The binder covers a strand surface and a neighbouring loop on the Secretion system C-terminal sorting domain-containing protein from Bacteria candidate phyla. The strands mix hydrophobic and charged side chains, while the loop exposes backbone for hydrogen bonding.

Target sequence: MPEVEQERGWDLGWLSFTNPTDGNLKVRYAYQRPTNLGIVGYDVQGRNCFSFHRRLSGQGTIGLDLTRLPEGVYLLRITEGDHQRIEKLVLLK

The starting design, a 69-residue minibinder with three helices: MSKDEKEAGEIALELADKYMPNGTPSPEKPTEEDKEKAVRWYEIIVKLHPDDKSAREFIKLVADLFLNN

Predicted starting complex, target first:
Amino acid sequence: MPEVEQERGWDLGWLSFTNPTDGNLKVRYAYQRPTNLGIVGYDVQGRNCFSFHRRLSGQGTIGLDLTRLPEGVYLLRITEGDHQRIEKLVLLK
Amino acid sequence: MSKDEKEAGEIALELADKYMPNGTPSPEKPTEEDKEKAVRWYEIIVKLHPDDKSAREFIKLVADLFLNN
């Protein structure tokens, strides 16, 4: 698996991204089988600020452009098939 | 920004800094006081977003990290 700053692995795959981010969020992944990836970002008041969904397999990198969002803390709901977890993203420009 | 929005933001920042210092939930168990803050935060978000089930479910999941740890 490639080196990453903030990462989480599980039996069928691996996902990572830089945190803090300047708004150009690079998401690296490696999935052994086709996986429905969801990343939904919420601000601290519960507003949905962005969402990303894609079916992925193999290894790759995806760029998410969050530069329009204000600096601050965001809470991410990350789904990978039936797996769900929560992570904190810090946006610093 | 409304009083509720400001309070929710302050609670969320405090709890995330304390219990998610590396971006993922810490194994540290929340104090009873911090659990009460998580409930308050959840209640505010439900009030702010009464018609947004997805936001309420997400914020409930985040708050549950502090109640079920």

All structures and binding effects described here come from computation, not from measurement.

## Mutant 1: helices 1 and 3

L13F/F58Y is expected to be a much weaker binder than the start. Binder Leu13 rests on target Val73, and Phe58 lies against the target's Tyr42, Leu75, Leu76, Arg77 and Ile86. The mutant has no reliable pose. Extra bulk or a buried hydroxyl may disturb this packing, but the swaps cannot be separated.

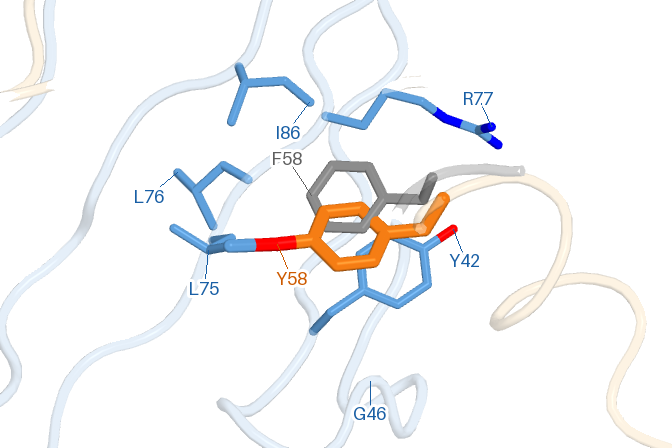
F58Y beside target Tyr42, Leu75, Arg77 and Ile86, with the old side chain gray, the new one orange and target residues blue. Dashes in these pictures mark polar contacts in a single prediction; the text counts only contacts that most of the models share.

## Mutant 2: helix 3

S54T/L61G is predicted to be beneficial and becomes the running best. Binder Ser54 hydrogen-bonds to target Tyr42, whereas Thr54 only grazes it. Leu61 brushes target Gln84 and Ile86, and Gly61 stays marginally in touch with Ile86. These contacts do not explain the gain.

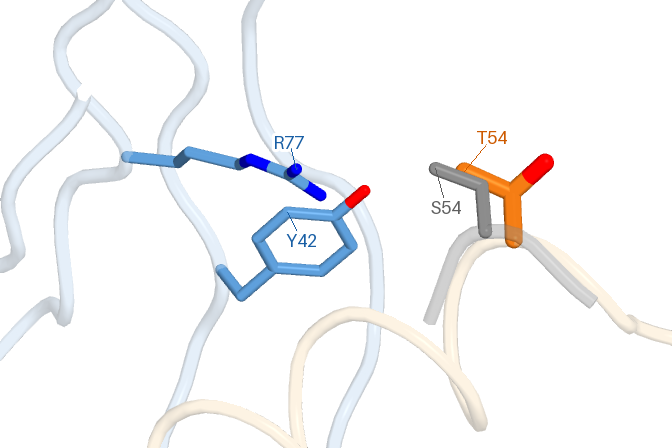
S54T with target Tyr42 and Arg77.

## Mutant 3: helix 1 and the following loop

A16T/T24S is expected to be a stronger binder, and both swaps are carried forward. Binder Ala16 hardly reaches target Lys88, but Thr16 makes a backbone hydrogen bond with it. Where Thr24 leans on target Arg8 and Glu87, Ser24 hydrogen-bonds to Glu87 through backbone and side chain. Binder Val62 also settles against target Leu75. Better polar pairing along this strand plausibly helps, though neither swap is isolated.

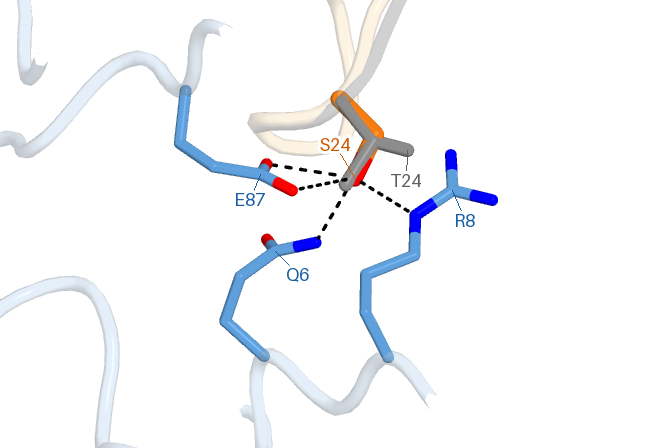
T24S with target Gln6, Arg8 and Glu87.

## Mutant 4: positions 12 and 21

For A12N/P21K, the predicted effect is strongly deleterious. Binder Ala12, in helix 1, sits against target Val44, while the loop's Pro21 just skims target Lys88. No dependable pose remains. A polar amide may suit the valine poorly, or losing proline may loosen the loop.

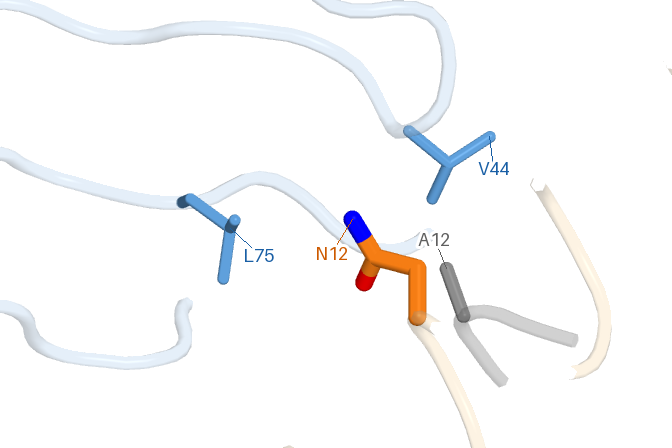
A12N with target Val44 and Leu75.

## Mutant 5: position 20

M20R is predicted to be highly deleterious. The binder's loop residue Met20 lies across target Ile86, Glu87 and Lys88, making a backbone hydrogen bond with the lysine. With arginine, the complex cannot be modelled confidently. A positive charge probably fits badly between the isoleucine and lysine.

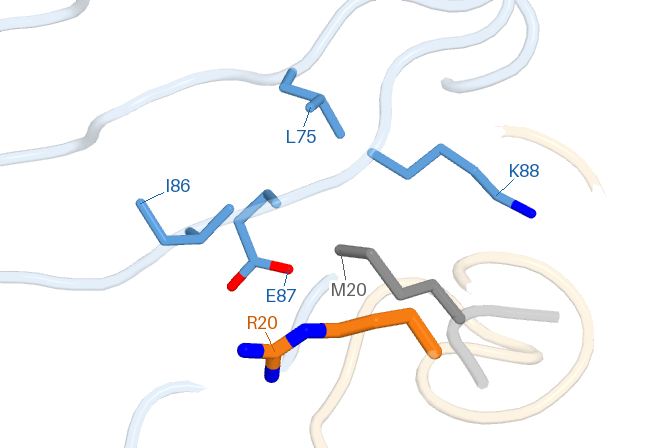
M20R with target Leu75, Ile86, Glu87 and Lys88.

## Mutant 6: position 55

A55G is predicted to be neutral, so the running best keeps its alanine. In helix 3, binder Ala55 only brushes target Tyr42 and Gly46. Glycine still brushes Tyr42, and binder Ile45 gains packing on target Gly46. The methyl group seems to contribute little.

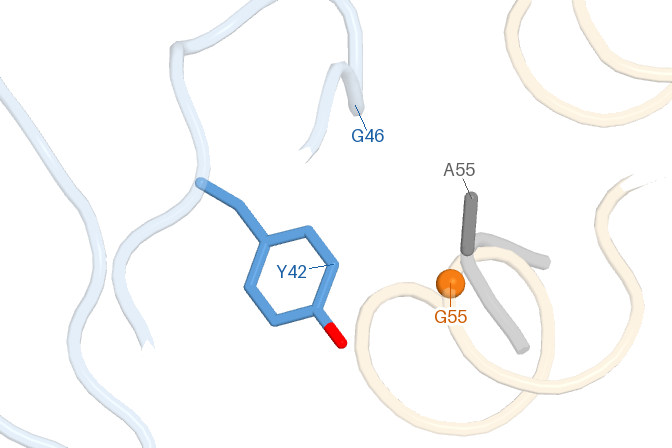
A55G with target Tyr42 and Gly46.

## Mutant 7: position 12

With A12E, the design is expected to be a far weaker binder. Alanine's contact with target Val44 gives way to an uncertain pose. Glutamate is probably too large and polar for this spot, and the target's nearby Asp43 may repel it. This single swap also makes Asn12 a plausible culprit in mutant 4.

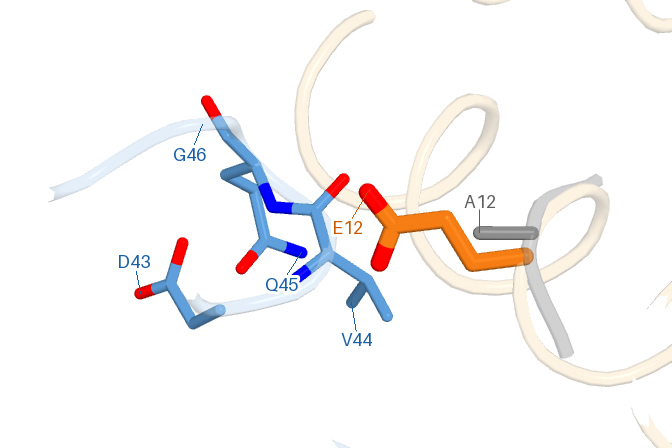
A12E laid onto the earlier design's pose, with target Asp43, Val44, Gln45 and Gly46.

## Mutant 8: position 20

The prediction for M20A is severely deleterious. Alanine cannot span target Ile86 to Lys88 as methionine does, and no credible pose emerges. Since this swap adds no charge, the long hydrophobic side chain itself appears to matter.

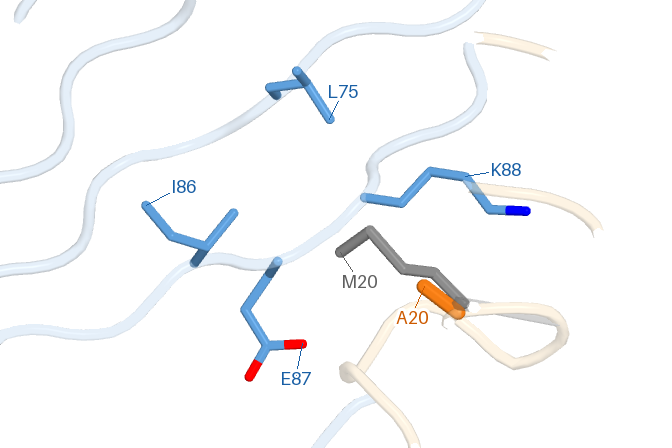
M20A with target Leu75, Ile86, Glu87 and Lys88.

## Mutant 9: helices 1 and 2

E5Q/I45Y is expected to be a much weaker binder. Binder Glu5 forms a salt bridge with target Arg47 and meets target Gln45 through packing and a backbone hydrogen bond. Binder Ile45 also rests on Gln45. The mutant's placement is unreliable, perhaps because glutamine lacks the charge, because tyrosine crowds the target loop, or both.

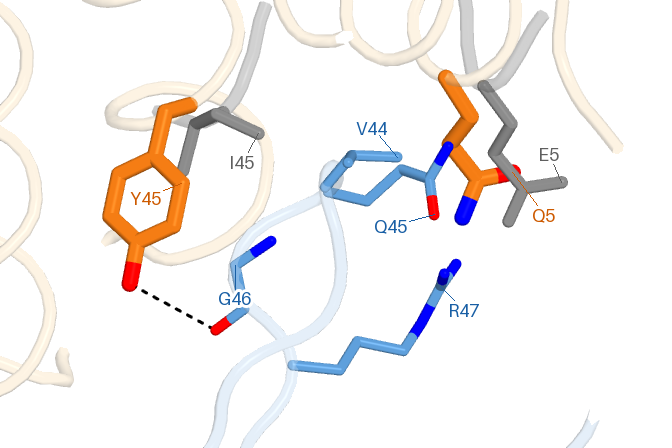
I45Y and E5Q with target Val44, Gln45, Gly46 and Arg47.

## Mutant 10: positions 20 and 48

M20D/L48Y is predicted to be strongly deleterious. Binder Met20 covers target Ile86 to Lys88, whereas Leu48, in helix 2, scarcely meets target Gln45. The mutant yields no trustworthy pose. Given mutants 5 and 8, losing methionine could be enough, although the tyrosine's share is unknown.

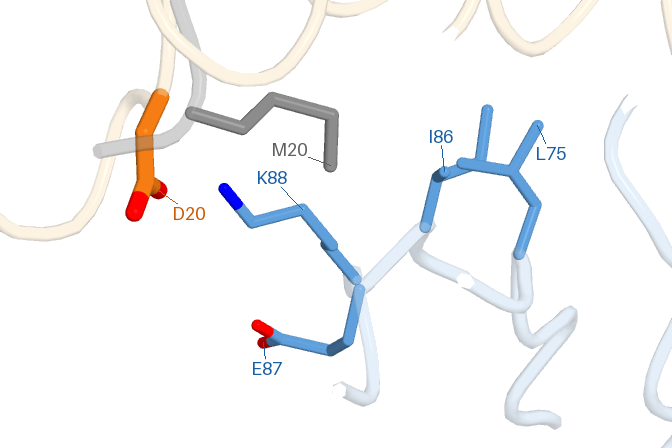
M20D laid onto the earlier design's pose, with target Leu75, Ile86, Glu87 and Lys88.

## Mutant 11: positions 5 and 21

E5D/P21K gives what is expected to be a weaker binder. Asp5 keeps glutamate's contacts with target Gln45 and Arg47, and Lys21, like proline, just skims target Lys88. Binder Asn22 gains a backbone hydrogen bond with target Gln6, while Ser24 loses its own with target Glu87. The binder loop may shift, though neither swap can be blamed alone. Because the pose survives Lys21, suspicion in mutant 4 falls further on Asn12.

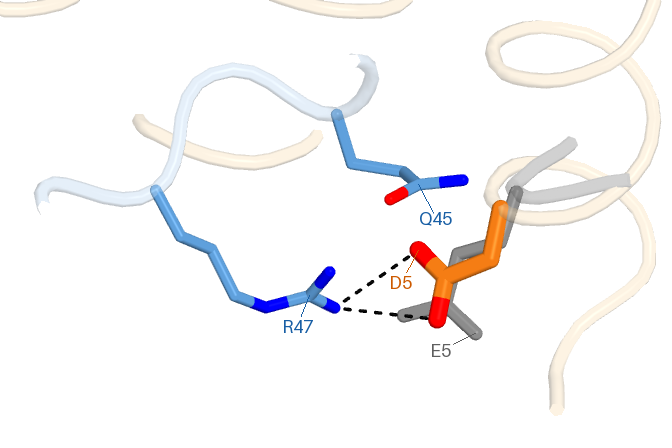
E5D with target Gln45 and Arg47.

## Mutant 12: position 41

W41Y is predicted to be beneficial, making this mutant the running best. In helix 2, binder Trp41 hydrogen-bonds to the backbone of target Val44 and presses on Leu75. Tyrosine keeps the bond without that packing. Binder Thr54 gains hydrogen bonds with target Tyr42 and packing on Asn48, while Phe58 loses touch with target Leu76, Arg77 and Ile86. The smaller ring may let helix 3 settle toward Tyr42.

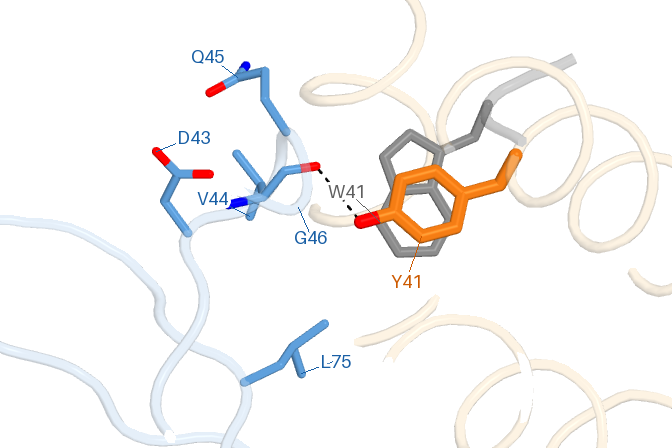
W41Y with target Asp43, Val44, Gln45, Gly46 and Leu75.

## Mutant 13: position 49

The swap H49N is predicted to be deleterious. Binder His49, in the loop after helix 2, hydrogen-bonds to the backbone of target Gln45 and lies on Gly46 and Arg47. Asparagine preserves only the bond. Binder Thr54 also loses its side-chain bond with target Tyr42 and its packing on Asn48. New contacts from binder Ser24 and Ile45 apparently do not compensate, suggesting that the ring's packing matters.

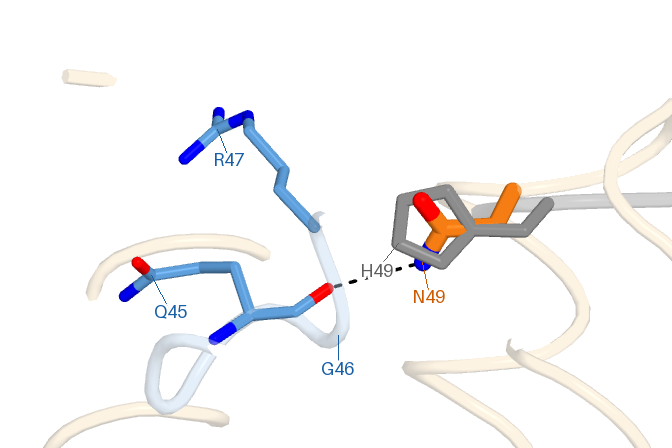
H49N with target Gln45, Gly46 and Arg47.

## Mutant 14: positions 39 and 49

V39I/H49N is expected to be a weaker binder than the running best. Position 39, in helix 2, makes no lasting target contact with either side chain. Asn49 again gives up packing on target Gly46 and Arg47, and binder Thr54 loses its hold on target Tyr42 and Asn48. Despite added packing from binder Thr16, Ile45 and Leu48, the result resembles H49N alone.

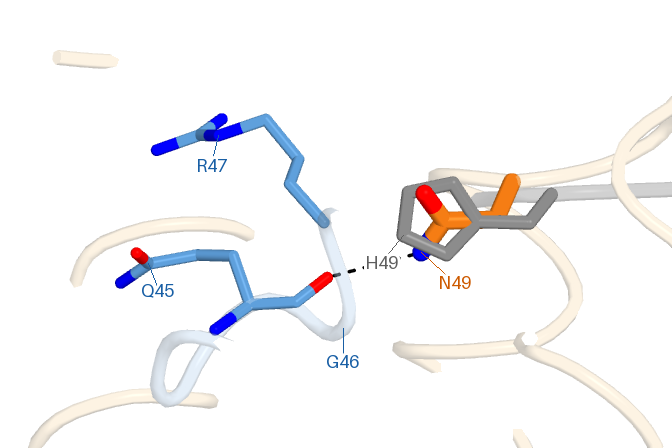
H49N with target Gln45, Gly46 and Arg47.

## Mutant 15: positions 12 and 20

A12V/M20Q is predicted to be deleterious by a wide margin. Binder Val12 reaches target Leu75 as well as Val44. Gln20 hydrogen-bonds to the backbone of target Ile86 but loses methionine's packing and its bond with Lys88. Binder Asp17 gains a salt bridge with Lys88, yet Gly23, Ser24 and Thr54 shed hydrogen bonds with target Lys88, Glu87 and Tyr42, respectively. Losing methionine is the likelier cause, though valine's bulk may contribute.

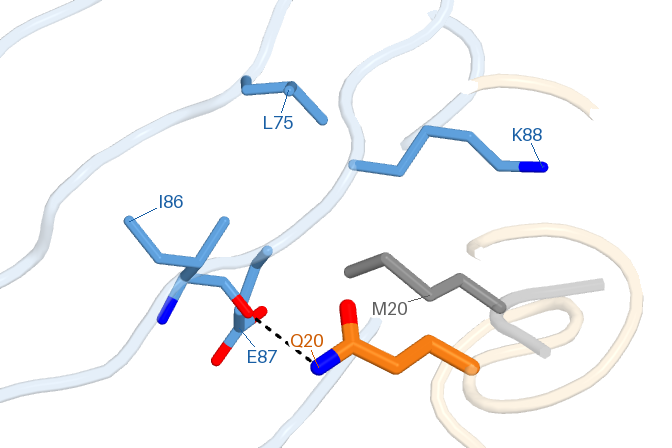
M20Q with target Leu75, Ile86, Glu87 and Lys88.

## Mutant 16: helices 2 and 3

I45T/E57D is expected to be a far weaker binder. Thr45 rests on target Gln45 as isoleucine does. Binder Glu57 packs against target Arg77 and forms a salt bridge with it, whereas Asp57 holds no stable contact. Thr54 loses target Tyr42 and Asn48, although binder Leu48, Phe58 and Ile59 gain packing. Aspartate may be too short, but threonine could also unsettle the helices.

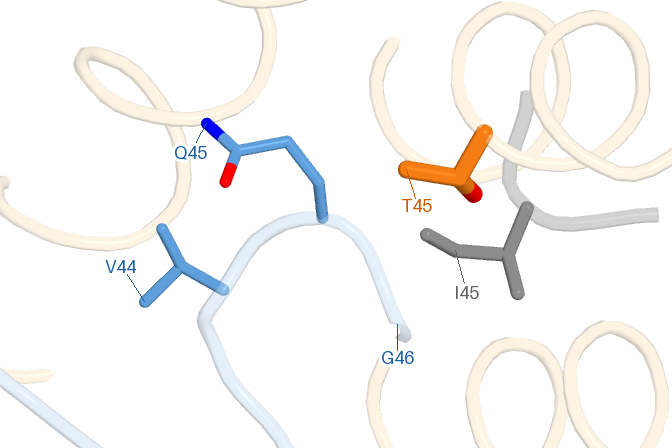
I45T with target Val44, Gln45 and Gly46.

## What the target wants

The overall best is mutant 12, which carries A16T/T24S/W41Y/S54T/L61G. It has a confidently modelled interface and is expected to be a much stronger binder than the start.

Its sequence: MSKDEKEAGEIALELTDKYMPNGSPSPEKPTEEDKEKAVRYYEIIVKLHPDDKTAREFIKGVADLFLNN

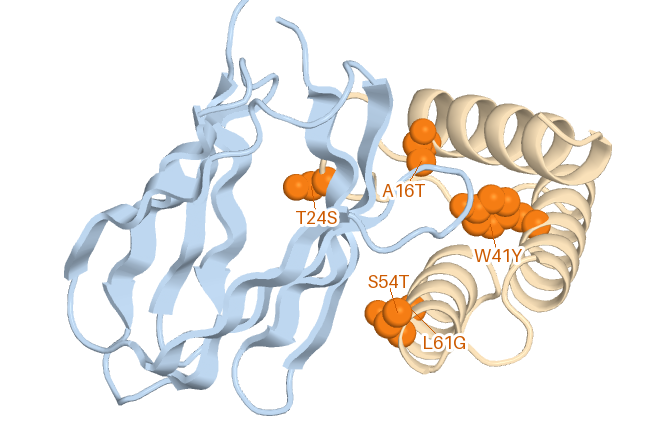
The final complex, with the target pale blue, the binder pale orange and side chains that differ from the start as orange spheres.

Along the target strand from Ile86 to Lys88, the predictions favor a long hydrophobic side chain at binder position 20: every mutant replacing methionine fares far worse. Around it, Thr16, Gly23 and Ser24 supply hydrogen bonds.

At the target loop from Val44 to Arg47, they favor small, nonpolar Ala12, tyrosine over tryptophan at 41, and His49, whose ring both bonds and packs. Binder Glu5 and Glu57 pair with target Arg47 and Arg77, and Thr54 bonds to target Tyr42. Binder Leu13, Ile45 and Phe58 add packing. These six positions are changed only in paired swaps, so their individual needs are less certain.

The predictions argue against charged or short side chains at 20, large polar ones at 12, and asparagine at 49. More tentatively, they discourage shortening either glutamate or enlarging the packing residues.